# Shaping a nanobody against a Ureaplasma NifU family protein

The target is a NifU family protein from Ureaplasma, or possibly one domain of it. The site is a helical surface mixing hydrophobic and charged side chains, and the binder is a nanobody.

Target sequence: MPNKYTPDMHEQDLKKIQSVLNDLRIYVQADGGDFIFDRYENQIVYIQLSGACVGCFLTNVTYEENLKKILMQEVPNIKDVVLTQPNNANPLNPLPFKI

Starting nanobody: QVQLVESGGGLVQTGGSLRLSCAASGRTSKIFAMGWFRQAPGKEREFVSSIRFIGSRTFYANSVKGRFTISRDNAKNTVYLQMNSLKAEDTAVYYCAAAAEYTLEYTEESDFDYWGQGTQVTVSS

Backbone model:
């Protein structure tokens, strides 16, 4: 039988993802940032940056790389970790710098 | 900026148990792991056990696996080492250590930035 990702495996992995993210949030918040778990679909974790310090967190590649690395090590079935934009957040980089 | 204080050492007979405690104080918000090393007279200091706070992942030296258990309290600034089935070769000064940087595993001295004064454990026949 080919390896199949079952609903039970999805639920177990989701619980572990949420636990690891709760641990990580403590350190991110201590540095003045935050993030929000969006969803886990098709073995991809979607995370939104908080609107409070989006520019600070986005420019810190170390936090993104460490978050993805830690999540994928604790939950090997994860295929990727993706940042999503908040639906009603402020626009990214106002247009006055274009042109 | 982090201070570590060990307690719970003492004299115990072979086959007995001891529980070591390590309390961290100071700038504890940046500690990613805590652990235990030990040094017997005339030997190099060796890894015993550690716990990484992210994911609550535990690590053990082969010589103590199954006999020692590391745990962390709910306040998250104290760790414990439960030592069961103690042997003469467990006699050593036990040092608490804390890591200020994230890494995947915490099993080497170079992984840790802060050290306690040590507590003596003596296992007699």

Numbering runs sequentially along each chain, without an antibody scheme. All structures and binding effects described here are computed, not measured in a laboratory.

Initially, the binder's CDR1 loop meets target Tyr27 and Asp31. In CDR2, Ile54 covers a largely hydrophobic patch, Gly55 bonds to target Asp23, and Arg52 pairs with target Glu74. CDR3 rests against target Ile70 and Gln73. Each variant is built from, and compared with, the best design so far, called the incumbent.

## 1. I54L

I54L is predicted to be damaging. Binder Ile54 packs against target Asp23, Leu24, Tyr27 and Ile70; leucine trades Tyr27 and Ile70 for Glu74. The side chains are isomers, so shape probably matters here beyond hydrophobicity. Isoleucine stays.

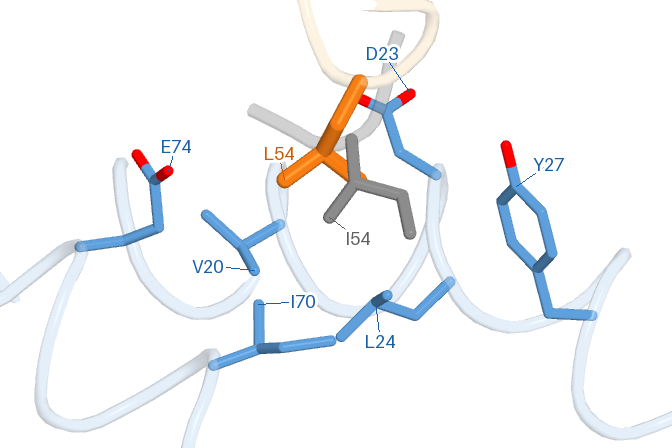
I54L beside target Val20, Asp23, Leu24, Tyr27, Ile70 and Glu74, with the old side chain gray, the new orange and target residues blue. The close-ups each come from a single predicted structure, whose polar contacts are dashed; the text counts only contacts that most of the models share.

## 2. G55L

G55L is expected to help. Leucine retains glycine's backbone hydrogen bond to target Asp23 and adds packing on Ser19 and Val20. Covering this extra surface apparently outweighs binder Ile54 losing target Ile70. This variant becomes the incumbent.

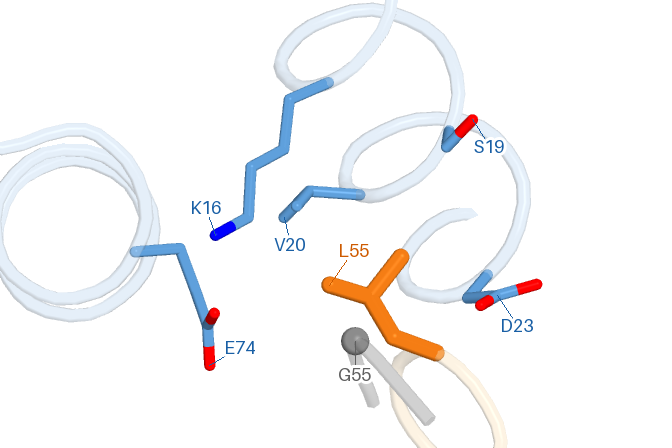
G55L with target Lys16, Ser19, Val20, Asp23 and Glu74.

## 3. Y102F

The prediction for Y102F is severely damaging. In the incumbent, CDR3's Tyr102 packs on target Ile70 and Glu74 and hydrogen-bonds to Glu74. Phenylalanine, lacking the hydroxyl, lies against Asn66 and Ile70 instead. The pose shifts, and despite new contacts elsewhere, binder Leu55 loses its bond to target Asp23. The hydroxyl may hold the whole nanobody in register, and tyrosine is retained.

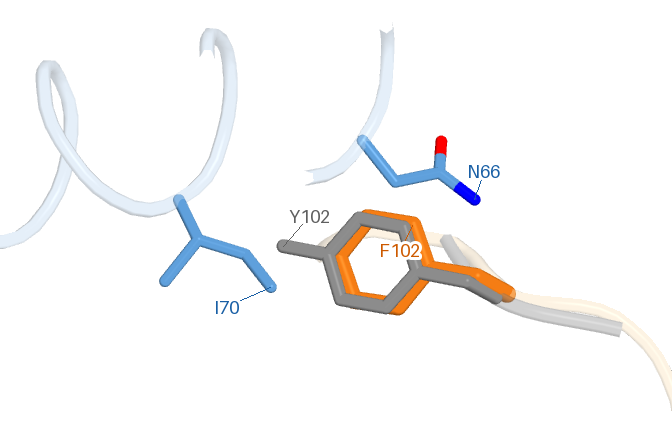
Y102F near target Asn66 and Ile70, with the old binder laid onto the new pose.

## 4. S29K+F32V+L55V+Y102F

Together, S29K+F32V+L55V+Y102F are expected to hurt badly. The nanobody shifts: its Lys29 finds no stable partner, Val32 loses phenylalanine's packing on target Tyr27 and Leu58, and Val55 moves to target Val20, Leu24, Ile70 and Glu74. Phe102 again lacks the Glu74 bond. Y102F alone could account for the decline, so the other substitutions cannot be judged. None is kept.

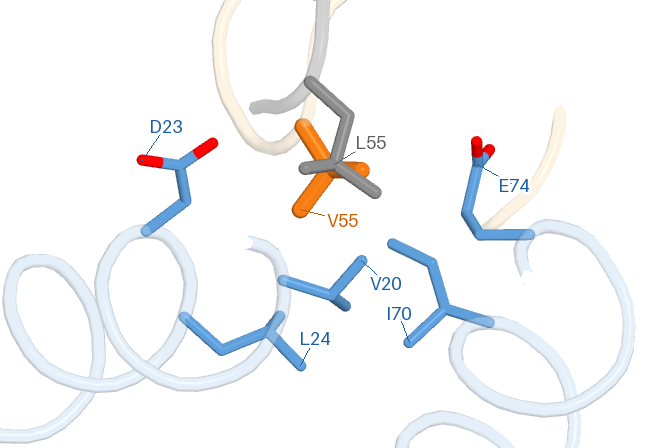
L55V with target Val20, Asp23, Leu24, Ile70 and Glu74, the old binder laid onto the new pose.

## 5. F53N

F53N is predicted to be advantageous. CDR2's Phe53 only grazes target Asp23 and Tyr27, whereas asparagine hydrogen-bonds to Tyr27. Neighboring Ile54 exchanges target Tyr27 for Val20 and Glu74. A small amide making a directed bond seems more useful here than an underused ring. The incumbent now carries Leu55 and Asn53.

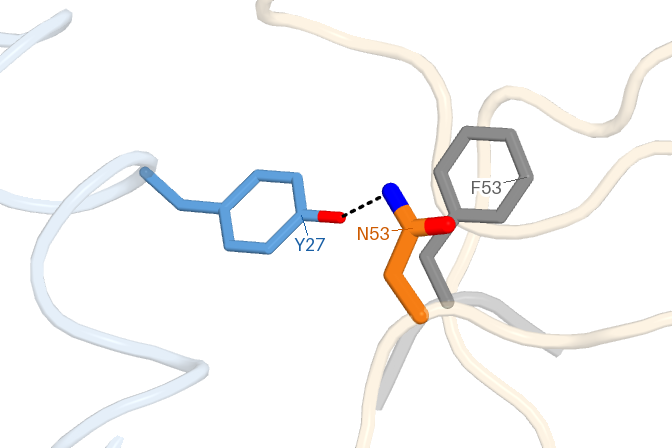
F53N next to target Tyr27.

## 6. S29E

S29E is predicted to be tolerated, with no clear gain. Serine in CDR1 brushes target Tyr27 and Ala30; glutamate packs on Ala30 but finds no partner for its charge. The incumbent stands.

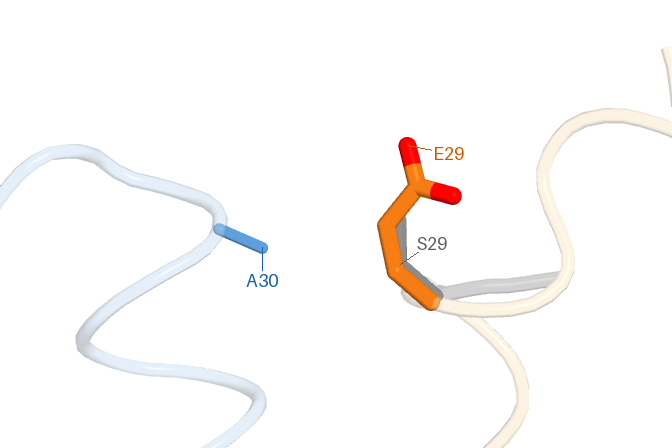
S29E next to target Ala30.

## 7. L104I

Little change is expected from L104I. Both isomers pack on target Gln73, suggesting that this CDR3 position is less particular about branching than position 54. Leucine remains.

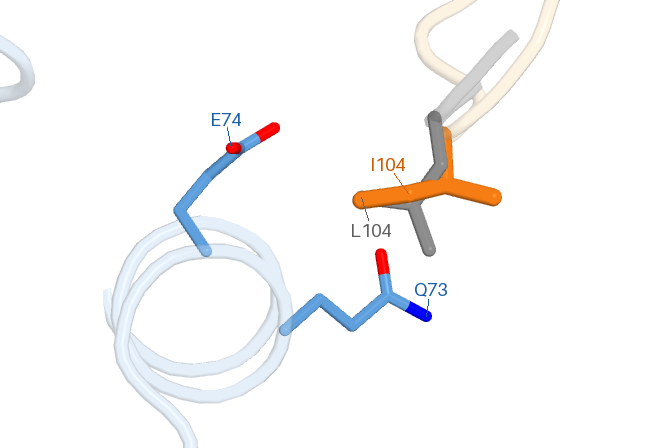
L104I with target Gln73 and Glu74.

## 8. A100E

A100E is expected neither to help nor to hurt. Alanine and glutamate alike lack a lasting target contact at this CDR3 position, so the charge presumably has little to act on. It is not adopted.

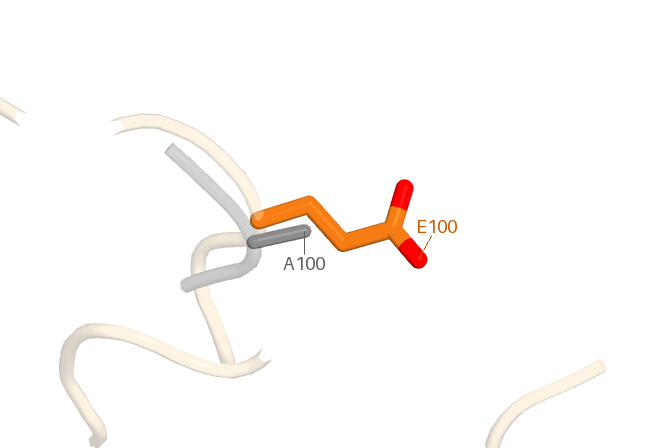
A100E, with no target residue close enough to draw.

## 9. Y102F

Made with Asn53 present, Y102F is again predicted to be highly damaging. The ring loses target Glu74, settling against Asn66 and Ile70. As the pose shifts, binder Ile31, Phe32 and Asn53 all lose their hold on target Tyr27, although Ile54 regains it. The repetition strengthens the case that the hydroxyl positions the other loops too. Tyr102 stays.

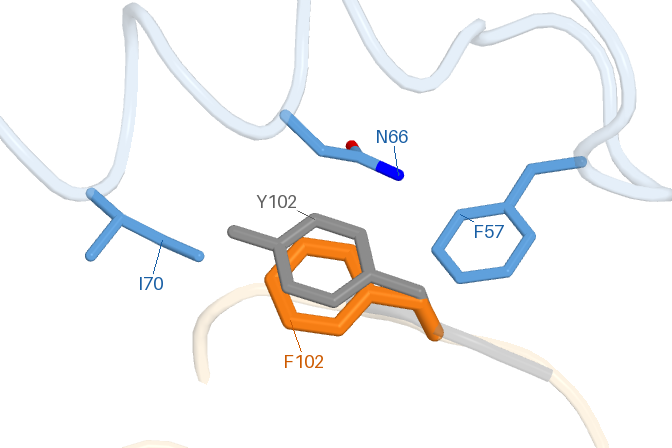
Y102F with target Phe57, Asn66 and Ile70, the old binder laid onto the new pose.

## 10. Y102M

Y102M is expected to hurt severely. The model cannot place this variant reliably, so its contacts are unknown. Methionine offers neither the ring that lay on target Ile70 nor a hydroxyl for Glu74, and flexible hydrophobic bulk appears a poor replacement. The incumbent is unchanged.

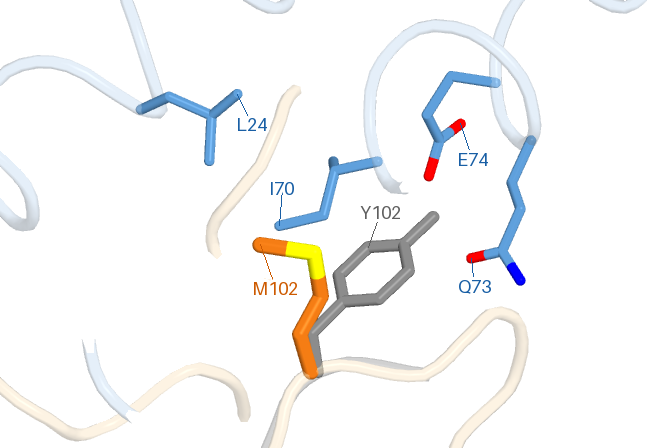
Y102M laid onto the earlier design's pose, with target Leu24, Ile70, Gln73 and Glu74.

## 11. N53G

For N53G, the predicted damage is large. Glycine gives up the hydrogen bond to target Tyr27 and scarcely reaches it or Asp23, while binder Ile54 returns to Tyr27. The missing bond probably contributes, and glycine may also loosen CDR2. Asparagine is kept.

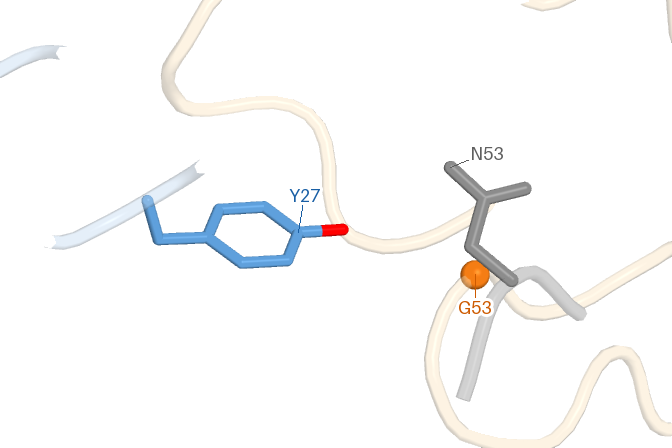
N53G next to target Tyr27.

## 12. I54K

I54K is predicted to be very damaging and yields no dependable pose. The incumbent's isoleucine sits against target Val20, Asp23, Leu24 and Glu74. Those acids might seem to invite lysine, but its charge would plausibly be buried against valine and leucine. Ile54 remains.

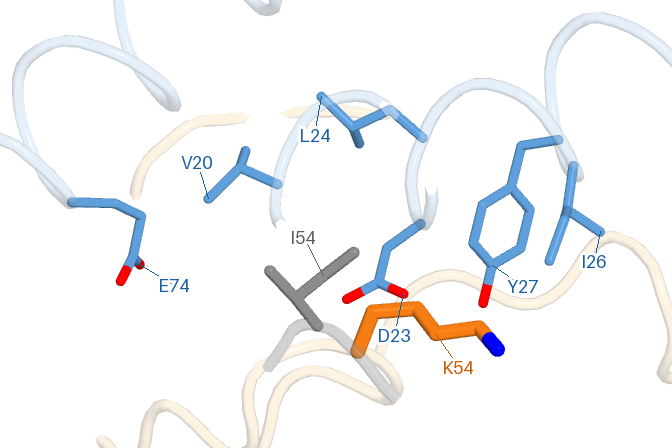
I54K with target Val20, Asp23, Leu24, Ile26, Tyr27 and Glu74.

## 13. F32Y+N53A+L55F+Y102K

F32Y+N53A+L55F+Y102K is expected to hurt greatly. The nanobody docks differently, its Tyr32 and Ala53 losing target Tyr27 and its Lys102 leaving Ile70 and Glu74. Binder Phe55 abandons target Lys16, Ser19, Val20 and Asp23 for Leu24, Tyr27, Val28, Tyr63, Asn66 and Leu67. Broad packing by one ring does not rescue the design, and no single substitution can be blamed. All are dropped.

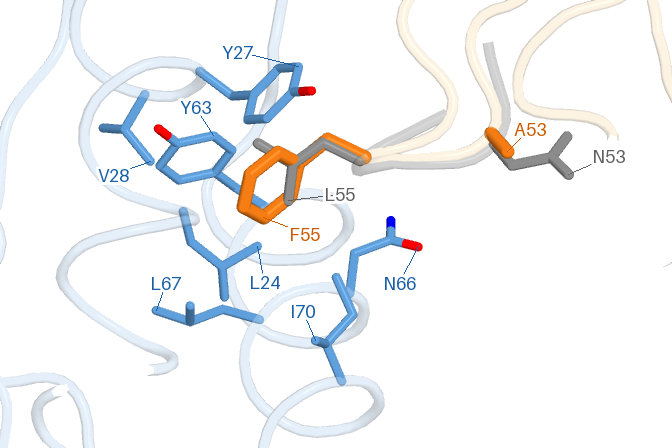
L55F and N53A with target Leu24, Tyr27, Val28, Tyr63, Asn66, Leu67 and Ile70, the old binder laid onto the new pose.

## 14. S29T+I54L+L55A+L104P

The combination S29T+I54L+L55A+L104P is predicted to be damaging. Binder Thr29 remains peripheral, and Leu54 keeps isoleucine's partners. Ala55 preserves the backbone bond to target Asp23 but no longer covers Lys16, Ser19 and Val20. Pro104 hardly reaches target Gln73, which binder Tyr102 now contacts. Lost packing is a plausible cause, though I54L also hurt on its own. The incumbent holds.

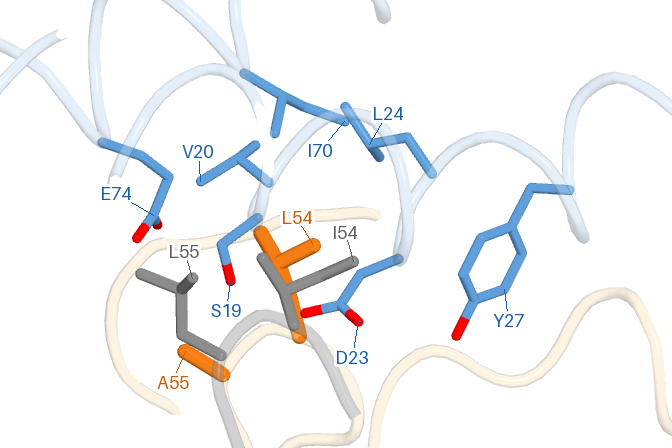
I54L and L55A with target Ser19, Val20, Asp23, Leu24, Tyr27, Ile70 and Glu74.

## 15. K30H

K30H is predicted to be tolerated, performing much like the incumbent. Binder Lys30 forms a salt bridge with target Asp31, while histidine only skims Asp31 and Tyr27. The bridge seems worth little, perhaps because water competes for it. Lysine stays.

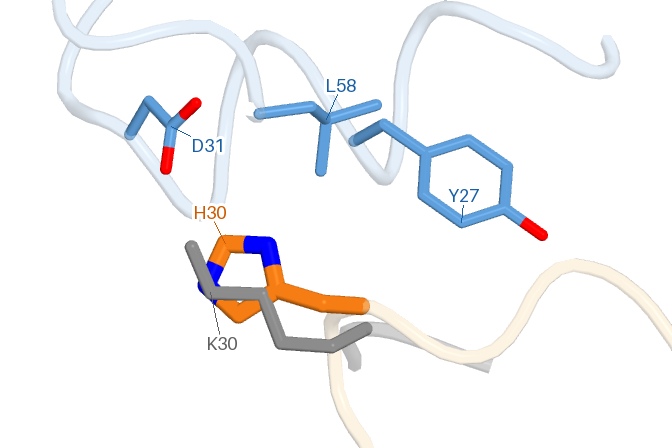
K30H with target Tyr27, Asp31 and Leu58.

## 16. I31V+N53R+I54V+L55P

I31V+N53R+I54V+L55P is expected to hurt substantially, and no credible pose emerges. It alters binder residues that bond to target Tyr27 and Asp23 and cover Val20 and Leu24. Proline has no backbone NH to donate and could distort CDR2, but the effects cannot be separated. Nothing carries forward.

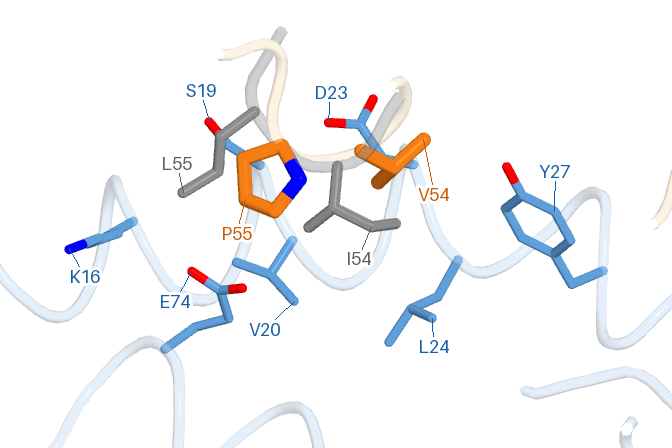
I54V and L55P laid onto the earlier design's pose, with target Lys16, Ser19, Val20, Asp23, Leu24, Tyr27 and Glu74.

## 17. F32R

Heavy damage is predicted for F32R, whose placement is uncertain. Phenylalanine in CDR1 packs on target Tyr27. A flexible, charged arginine probably cannot reproduce that aromatic fit, and might also disturb the loop. Phe32 is retained.

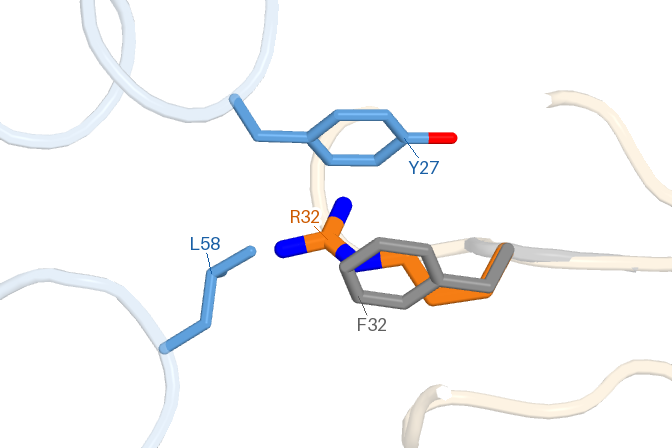
F32R laid onto the earlier design's pose, with target Tyr27 and Leu58.

## 18. S29E+R52S+R57T+L104I

S29E+R52S+R57T+L104I is predicted to be advantageous. Binder Ile104 packs on target Glu74 as well as Gln73, Glu29 just grazes target Tyr27, and position 57 has no stable contact before or after. Ser52 forfeits arginine's salt bridge to target Glu74, and binder Lys30 loses its bridge to target Asp31.

The contacts do not readily explain the gain. S29E and L104I were each neutral alone, which points toward the arginine replacements or a joint effect, without isolating either. All these substitutions enter the incumbent.

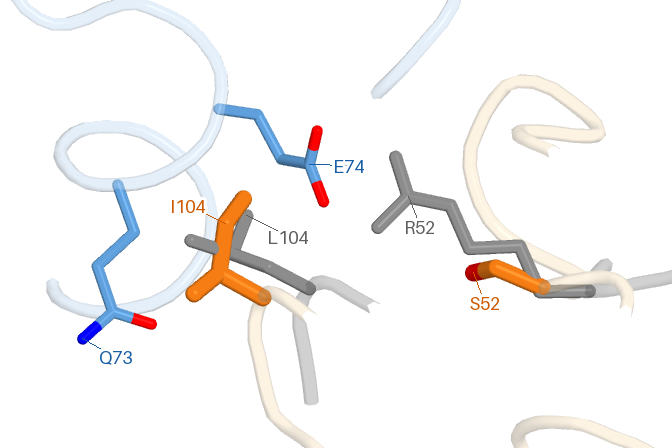
L104I and R52S with target Gln73 and Glu74.

## 19. K30R+L55G+T57R+I104R

K30R+L55G+T57R+I104R is expected to hurt. Binder Arg30 makes no steady contact, while Arg57 gains a salt bridge to target Glu74. Gly55 keeps the bond to target Asp23 but uncovers Lys16, Ser19 and Val20, and Arg104 retains only a glancing contact with Gln73. Binder Ile54 trades target Val20 for Tyr27 and Ile70, and Tyr102 adds a bond to Gln73. The new polar contacts seemingly fail to repay the lost packing, so the incumbent stands.

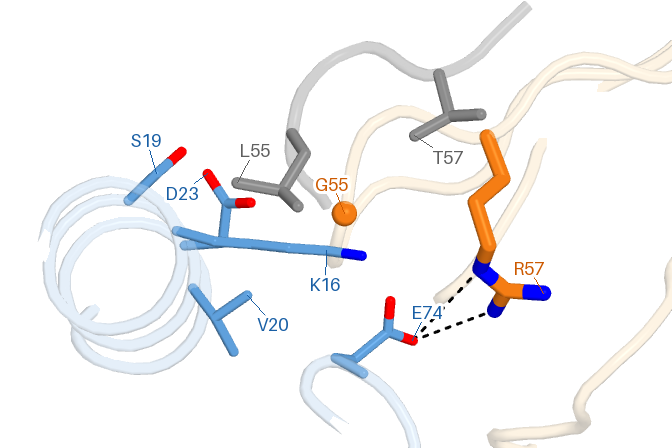
L55G and T57R with target Lys16, Ser19, Val20, Asp23 and Glu74.

## What the target wants

The best design is variant 18, carrying S29E+R52S+F53N+G55L+R57T+L104I. It is predicted to bind far better than the starting nanobody, with a confidently modelled interface.

Final sequence: QVQLVESGGGLVQTGGSLRLSCAASGRTEKIFAMGWFRQAPGKEREFVSSISNILSTTFYANSVKGRFTISRDNAKNTVYLQMNSLKAEDTAVYYCAAAAEYTIEYTEESDFDYWGQGTQVTVSS

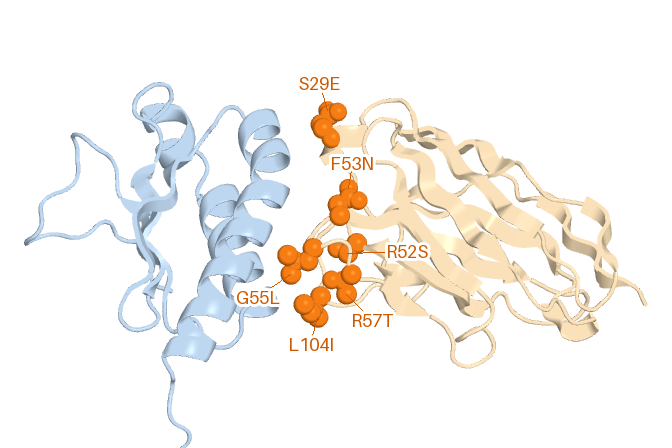
The final complex, with the target pale blue, the binder pale orange and side chains that differ from the start as orange spheres.

The predictions favor a hydrophobic CDR2 tip: Ile54 against target Val20, Asp23, Leu24 and Glu74, and Leu55 over Lys16, Ser19 and Val20, with a backbone bond to Asp23. Around target Tyr27, they favor aromatic packing from binder Phe32 and hydrogen bonds from Asn53 and, through the backbone, Ile31. In CDR3, they favor Tyr102, which packs on target Ile70, Gln73 and Glu74 and hydrogen-bonds to Glu74, with leucine or isoleucine at 104 covering Gln73.

Binder positions 29, 30 and 100 accept the single substitutions tried, and the original salt bridges appear dispensable. The predictions argue against removing the hydroxyl at 102, placing a positive charge at 32 or 54, swapping Ile54 for leucine, or leaving glycine at 53 or 55. Despite the site's acidic residues, they favor well-fitted packing and precise hydrogen bonds over added positive charge.